Mutating a nanobody against a SpoIIAA-like protein

A glutamate surrounded by hydrophobic side chains is the most distinctive residue of this site on a SpoIIAA-like protein from Litorimonas. The binder was a nanobody, numbered here sequentially along its chain. Every structure and binding outcome described was predicted by computation, and none was measured.

Target sequence: MIKTHNMELDVKDGIAYIGIGGRLTETEMSTALDWLGVQTDEHAQFNLCVTMHKLNMPSLGAAKEELSRLDEVFEMLKSVPKAAVISESQFIRAAAAIEGALIPNLKIKAYETKDRAKAIMWLKAG

Starting nanobody: QVQLQESGGGLVQPGGSLTLSCAASGYTFSSYNSGWFRQAPGKENEGVAAIFAISGATTYADSVKGRFTISRDNAKDTVYLRMNSLKPEDTAIYYCASFPFIIIIPPSSSYWGQGTQVTVSS

Predicted starting complex, target first:
Amino acid sequence: MIKTHNMELDVKDGIAYIGIGGRLTETEMSTALDWLGVQTDEHAQFNLCVTMHKLNMPSLGAAKEELSRLDEVFEMLKSVPKAAVISESQFIRAAAAIEGALIPNLKIKAYETKDRAKAIMWLKAG
Amino acid sequence: QVQLQESGGGLVQPGGSLTLSCAASGYTFSSYNSGWFRQAPGKENEGVAAIFAISGATTYADSVKGRFTISRDNAKDTVYLRMNSLKPEDTAIYYCASFPFIIIIPPSSSYWGQGTQVTVSS
Repeated sequence: MIKTHNMELDVKDGIAYIGIGGRLTETEMSTALDWLGVQTDEHAQFNLCVTMHKLNMPSLGAAKEELSRLDEVFEMLKSVPKAAVISESQFIRAAAAIEGALIPNLKIKAYETKDRAKAIMWLKAG
Repeated sequence: QVQLQESGGGLVQPGGSLTLSCAASGYTFSSYNSGWFRQAPGKENEGVAAIFAISGATTYADSVKGRFTISRDNAKDTVYLRMNSLKPEDTAIYYCASFPFIIIIPPSSSYWGQGTQVTVSS
């Protein structure tokens, strides 16, 4: 489990949990990308559970870090058959559901915070 | 080089209208989703509207539904935000964003403009 000011990373029962609570720094982005790389190396497949309150404008350093490593993100997605997005924001839930239709071999479902248990059940089912 | 340039901001009275534009260059605009985000003084940013490249689907923050309309013109590599019935609480710096993903580490996989100020006041 990794916990920083603006994010929380954990793995349990084949699910990688990513909590984003604020504007990520360059160091936080690097930590998250390194951590995802480890999950990809250690597991043939894993599912994602992303919790996110608001879309935050990234720091310049964080944006540059992710862009320079975007190929790593695409490679990791090949190992992820399911992702759940948990948010109190209807905007984020609608955006996530639409985005899921665009990524081949990845199923995305969006949930309100009160339905977190349902999201985890769906991620564990198959 | 990727560039997003917002324009169309300004001072407007309550109940007025503005249309924001965001011109994109340096990437395949038609392959990316586009959105408008805003940051009011002393507040965190919030998503205002998004339009999805392949489906053309749109989504809006509850606070702007029925008043704001996002649209895009792939021939001009431009996304628009038409804002009607403006209120003082719409006062903010408005940022254009272009993004491939939202679910992994959003919005840090996106491109952002420099912002345009919208002020709603008499």

That glutamate, the target's helical E99, initially hydrogen-bonded to the backbone of the nanobody's I102 and I103, in a strongly hydrophobic stretch of CDR3. CDR2 rested on the same helix, while framework residues met the target's loop from K54 to P58.

The first variant combined F101W and I103Y in CDR3. F101 had packed against the target's F74, L77, E99 and I103, and the nanobody's own I103 against V85, A96 and I108. Predicted binding was reduced. No reliable pose emerged, perhaps because these spaces could not take larger side chains, though either mutation might have been responsible.

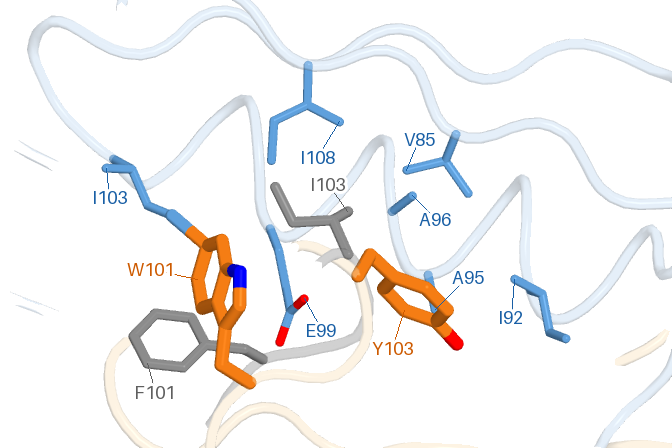
F101W and I103Y near the target's V85, A96, E99, I103 and I108, with old side chains gray, new ones orange and target residues blue. Dashes in these pictures mark polar contacts in a single prediction; the discussion ignores those that don't recur across predictions.

A50R replaced a CDR2 alanine that lay against the target's F91. The modelled interface deteriorated sharply. The complex could not be placed with confidence; a long, charged arginine probably fits poorly where a methyl group met an aromatic ring.

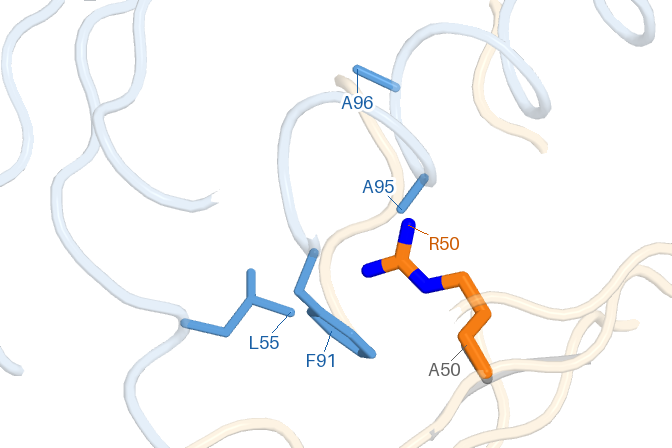
A50R laid onto the earlier pose, near the target's L55, F91, A95 and A96.

Next came F52R in CDR2 with S108G in CDR3. F52 had covered the target's A95, I98, E99 and L102, while S108 touched P58 and hydrogen-bonded to E66. The pair was expected to hurt binding. The pose again became uncertain, and losing either the aromatic packing or the serine hydroxyl could explain it.

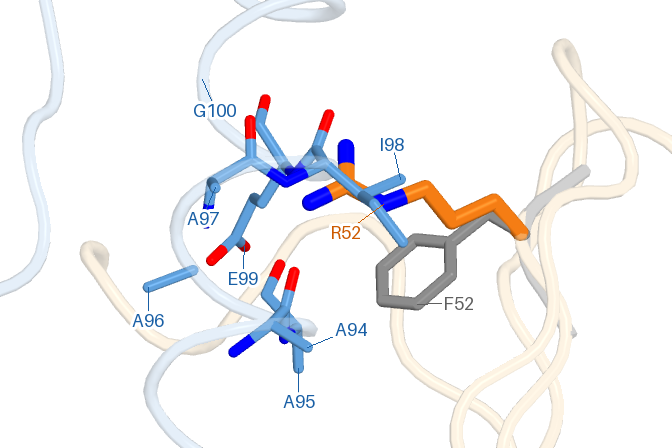
F52R laid onto the earlier pose, beside the target's A95, I98 and E99.

P100L changed a CDR3 proline that only grazed the target's E99. Predicted binding improved, making this the best design so far. The leucine packed against the target's L70, plausibly reaching a hydrophobic surface that proline could not.

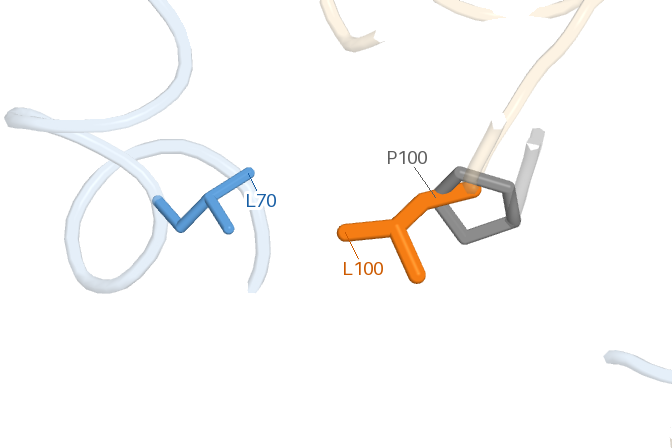
P100L beside the target's L70.

In CDR2, I54D replaced an isoleucine that just brushed the target's L102. Predicted binding was essentially unchanged, and the mutation was not kept. The aspartate found no lasting partner, suggesting that this position contributed little.

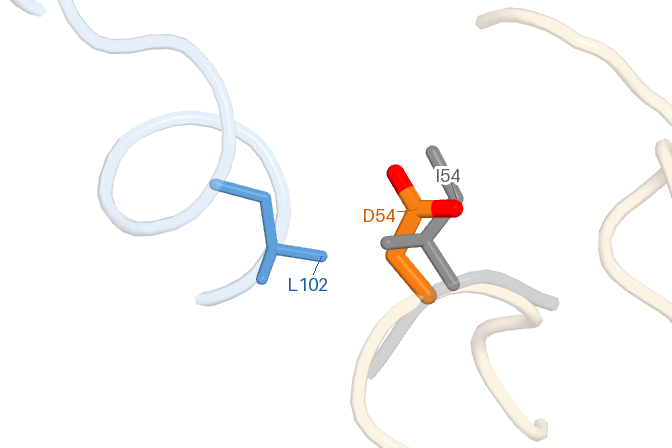
I54D near the target's L102.

L100E then put a charge on the side chain that packed against the target's L70. The modelled interface deteriorated. Glutamate made only glancing contact with the target's L67 and E99, and the neighbouring F101 lost the target's L77. Lost hydrophobic packing was the likely cost, perhaps along with repulsion from E99.

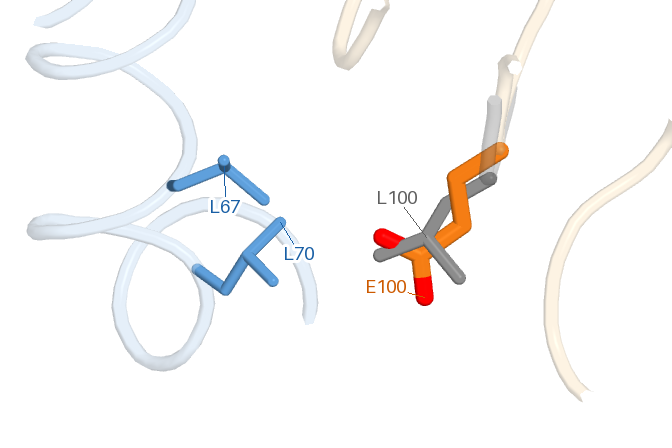
L100E near the target's L67 and L70.

S109G removed a CDR3 side chain at a position that both packed against the target's E66 and hydrogen-bonded to it through the backbone. This was expected to help binding, and it was carried forward. The backbone bond survived, so glycine may have let the loop settle more comfortably against the helix.

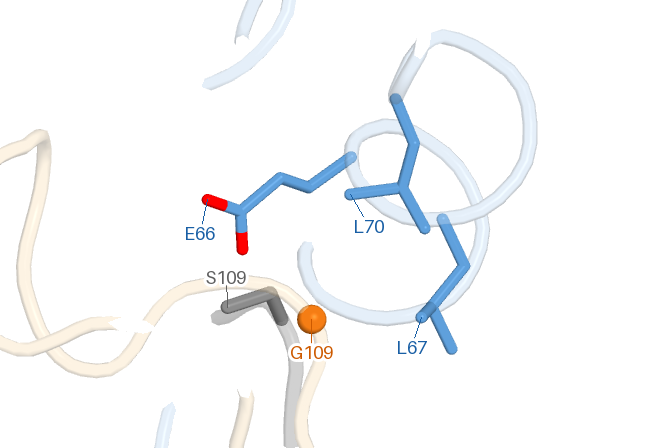
S109G beside the target's E66, L67 and L70.

I104L and P106S were made together in CDR3, where I104 had touched the target's M76 and L77, and P106 its V50 and M52. The modelled interface improved, and both joined the best design so far. L104 retained L77, while S106 touched the target's P58 and hydrogen-bonded to the backbone of N56. A better fit along that target loop may have helped, but neither mutation was tested alone.

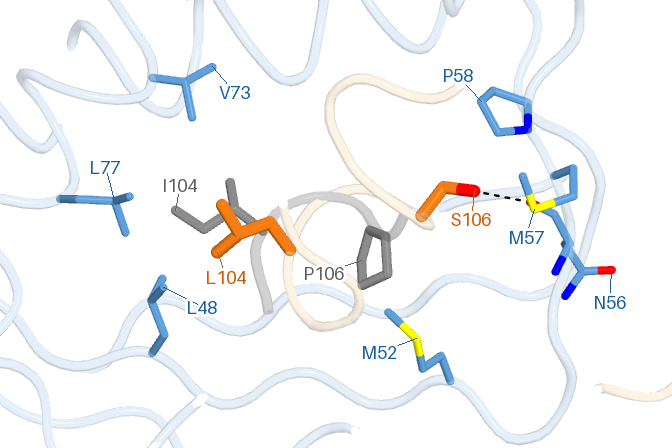
I104L and P106S near the target's M52, N56, P58 and L77.

The following CDR3 variant carried I105T and S108L. I105 had nestled among the target's M29, A32, L33 and L36, and S108 had hydrogen-bonded to E66. Predicted binding fell. Threonine left that hydrophobic cluster for the target's I20, and leucine lay against E66 without the bond. Either loss could have mattered.

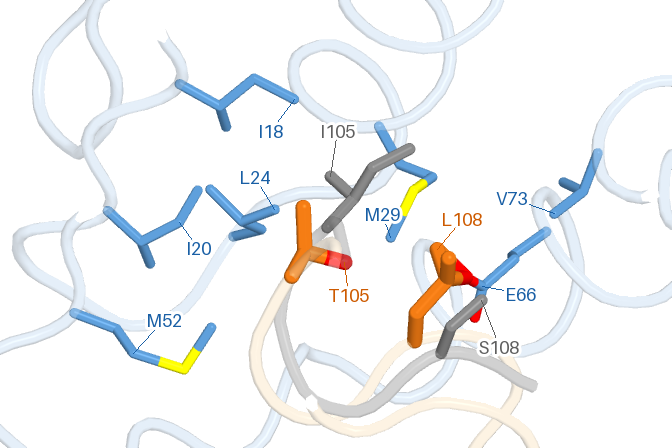
I105T and S108L near the target's I20, M29 and E66.

I103V and Y111F each trimmed a CDR3 side chain. The nanobody's I103 had packed against the target's V85, A96, E99 and I108, and Y111 against L67. Predicted binding was improved, and both mutations were kept. V103 touched the target's A83 and I108 and preserved its backbone bond to E99, while F111 stayed on L67. Nearby, L104 gained the target's L48, and S106 traded its N56 bond for contact with M52. The loop may have seated better, though the credit cannot be divided.

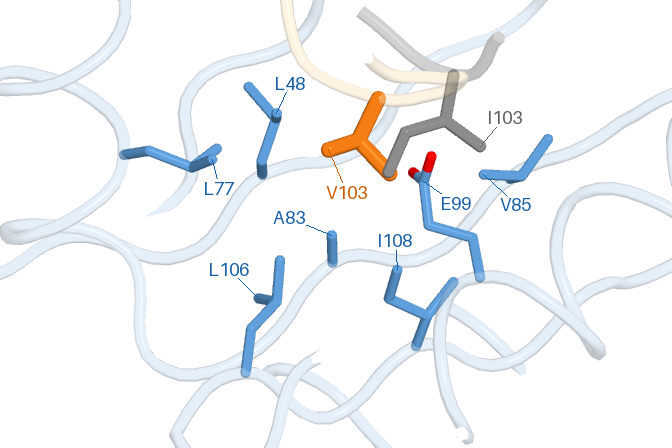
I103V among the target's A83, V85, E99 and I108.

F111T took away the ring lying on the target's L67. The modelled interface deteriorated greatly. Threonine held no consistent contact, and the nanobody's L104 and S106 lost their packing on L48 and M52. Since both tyrosine and phenylalanine had reached L67, a large ring here probably helped to brace the loop.

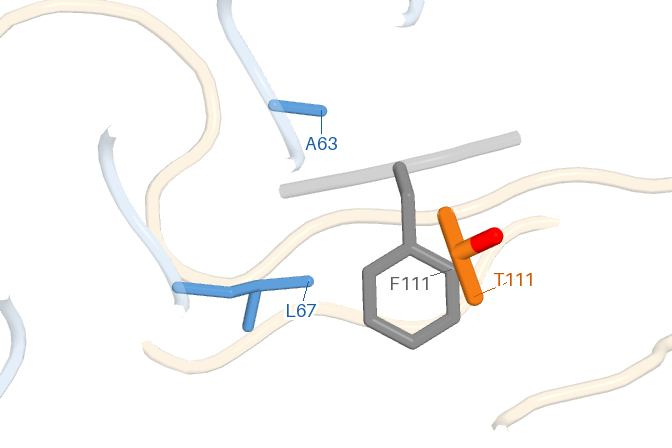
F111T near the target's A63 and L67.

F52L was paired with G109R. F52 still covered the target's A95, I98, E99 and L102, and G109 bonded to E66 through its backbone. Predicted binding dropped steeply. With no dependable pose to inspect, reduced packing at 52 and crowding at 109 both remained possible causes.

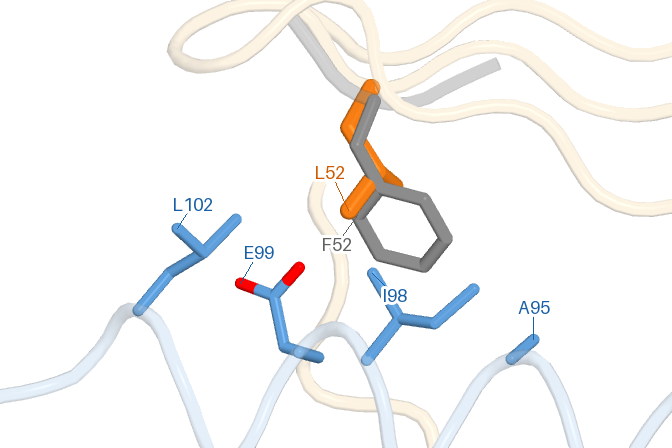
F52L near the target's A95, I98, E99 and L102.

F52Y, made alone, added a hydroxyl to the ring on that same patch. It was expected to hurt binding. Tyrosine hydrogen-bonded to the target's E99 but lost A95, and the nanobody's I102 stopped packing against A96 and E99. The new bond apparently did not repay the disturbed packing.

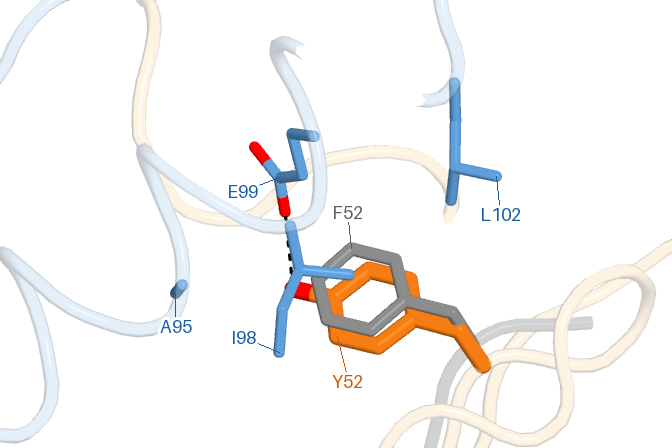
F52Y beside the target's A95, I98, E99 and L102.

T58N altered a CDR2 residue that scarcely reached the target's I98, and the accompanying L100Y replaced the leucine on L70. Predicted binding was greatly reduced. N58 remained marginal, whereas Y100 moved to the target's F74, and the salt bridge between framework E44 and the target's K54 disappeared. The bulky tyrosine seems the likelier cause, although it was not isolated.

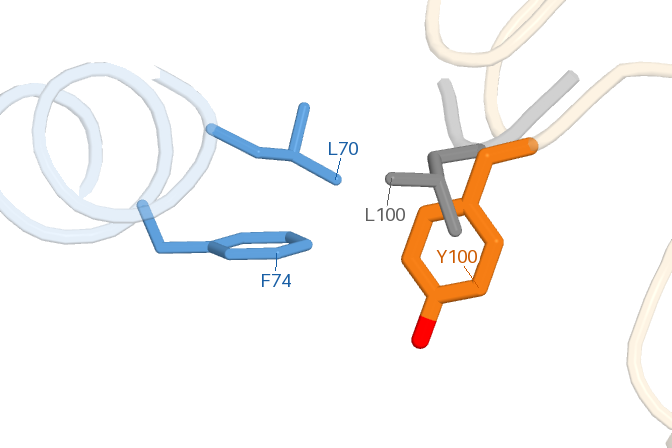
L100Y near the target's L70 and F74.

G109A added a methyl group where the CDR3 backbone bonded to the target's E66. The modelled interface deteriorated. Alanine kept the bond and touched the target's L70, but the nanobody's V103 lost I108 and L104 lost L48. As with the original serine, even a small side chain seemed to shift the loop unfavourably.

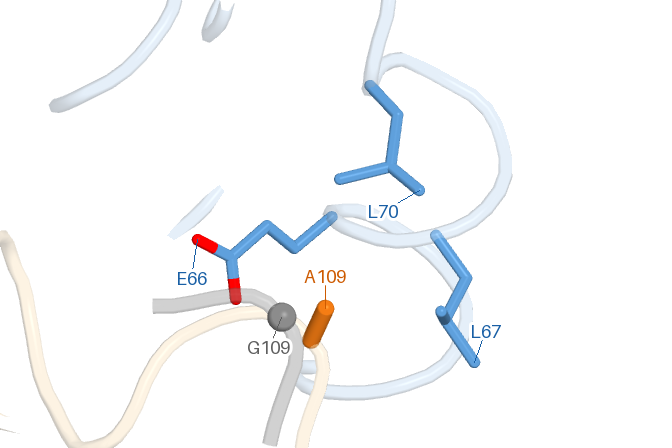
G109A beside the target's E66, L67 and L70.

F101I replaced the CDR3 ring that spanned the target's V73, F74, L77, E99 and I103. A large fall in predicted binding followed. Isoleucine retained only E99, suggesting that hydrophobicity was not enough without the reach and breadth of the ring.

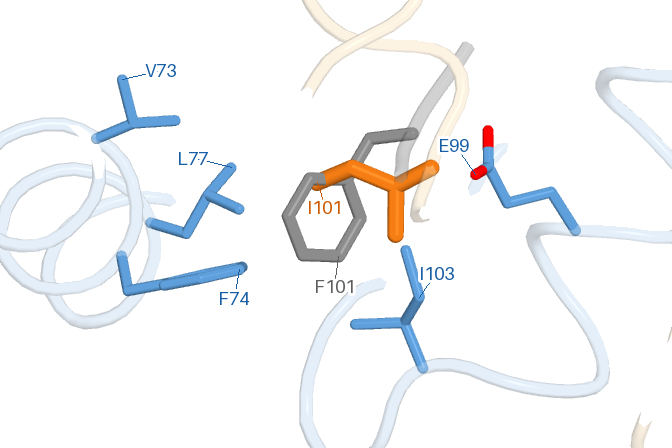
F101I near the target's V73, F74, L77, E99 and I103.

The best design overall carried P100L, I103V, I104L, P106S, S109G and Y111F, all in CDR3. Its interface was modelled with confidence, and its predicted binding was far better than that of the starting nanobody.

Final nanobody: QVQLQESGGGLVQPGGSLTLSCAASGYTFSSYNSGWFRQAPGKENEGVAAIFAISGATTYADSVKGRFTISRDNAKDTVYLRMNSLKPEDTAIYYCASFLFIVLISPSGSFWGQGTQVTVSS

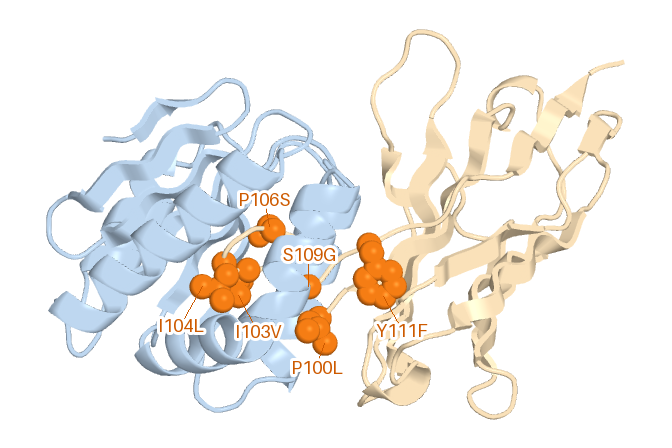
The final complex, with the target pale blue, the nanobody pale orange and side chains that differ from the start as orange spheres.

For this target, the predictions favor a hydrophobic CDR3 whose backbone bonds to two glutamates, reaching E99 from nanobody positions 102 and 103 and E66 from 109. They favor phenylalanine at 101 against the target's F74 and L77, phenylalanine at 52 over A95, I98 and L102, and an aromatic ring at 111 on L67. Leucine suits position 100, beside the target's L70, and glycine suits 109. With less certainty, since these were changed in pairs, they favor aliphatic side chains at 103 to 105 and serines at 106 and 108, the latter bonding to E66.

The predictions weigh against arginine at 50, glutamate at 100, smaller replacements for the rings at 101 and 111, and probably extra bulk at 100, 101 or 103. An added contact, such as the hydrogen bond from tyrosine 52 or the methyl packing of alanine 109, is not expected to help when neighbouring residues lose their fit.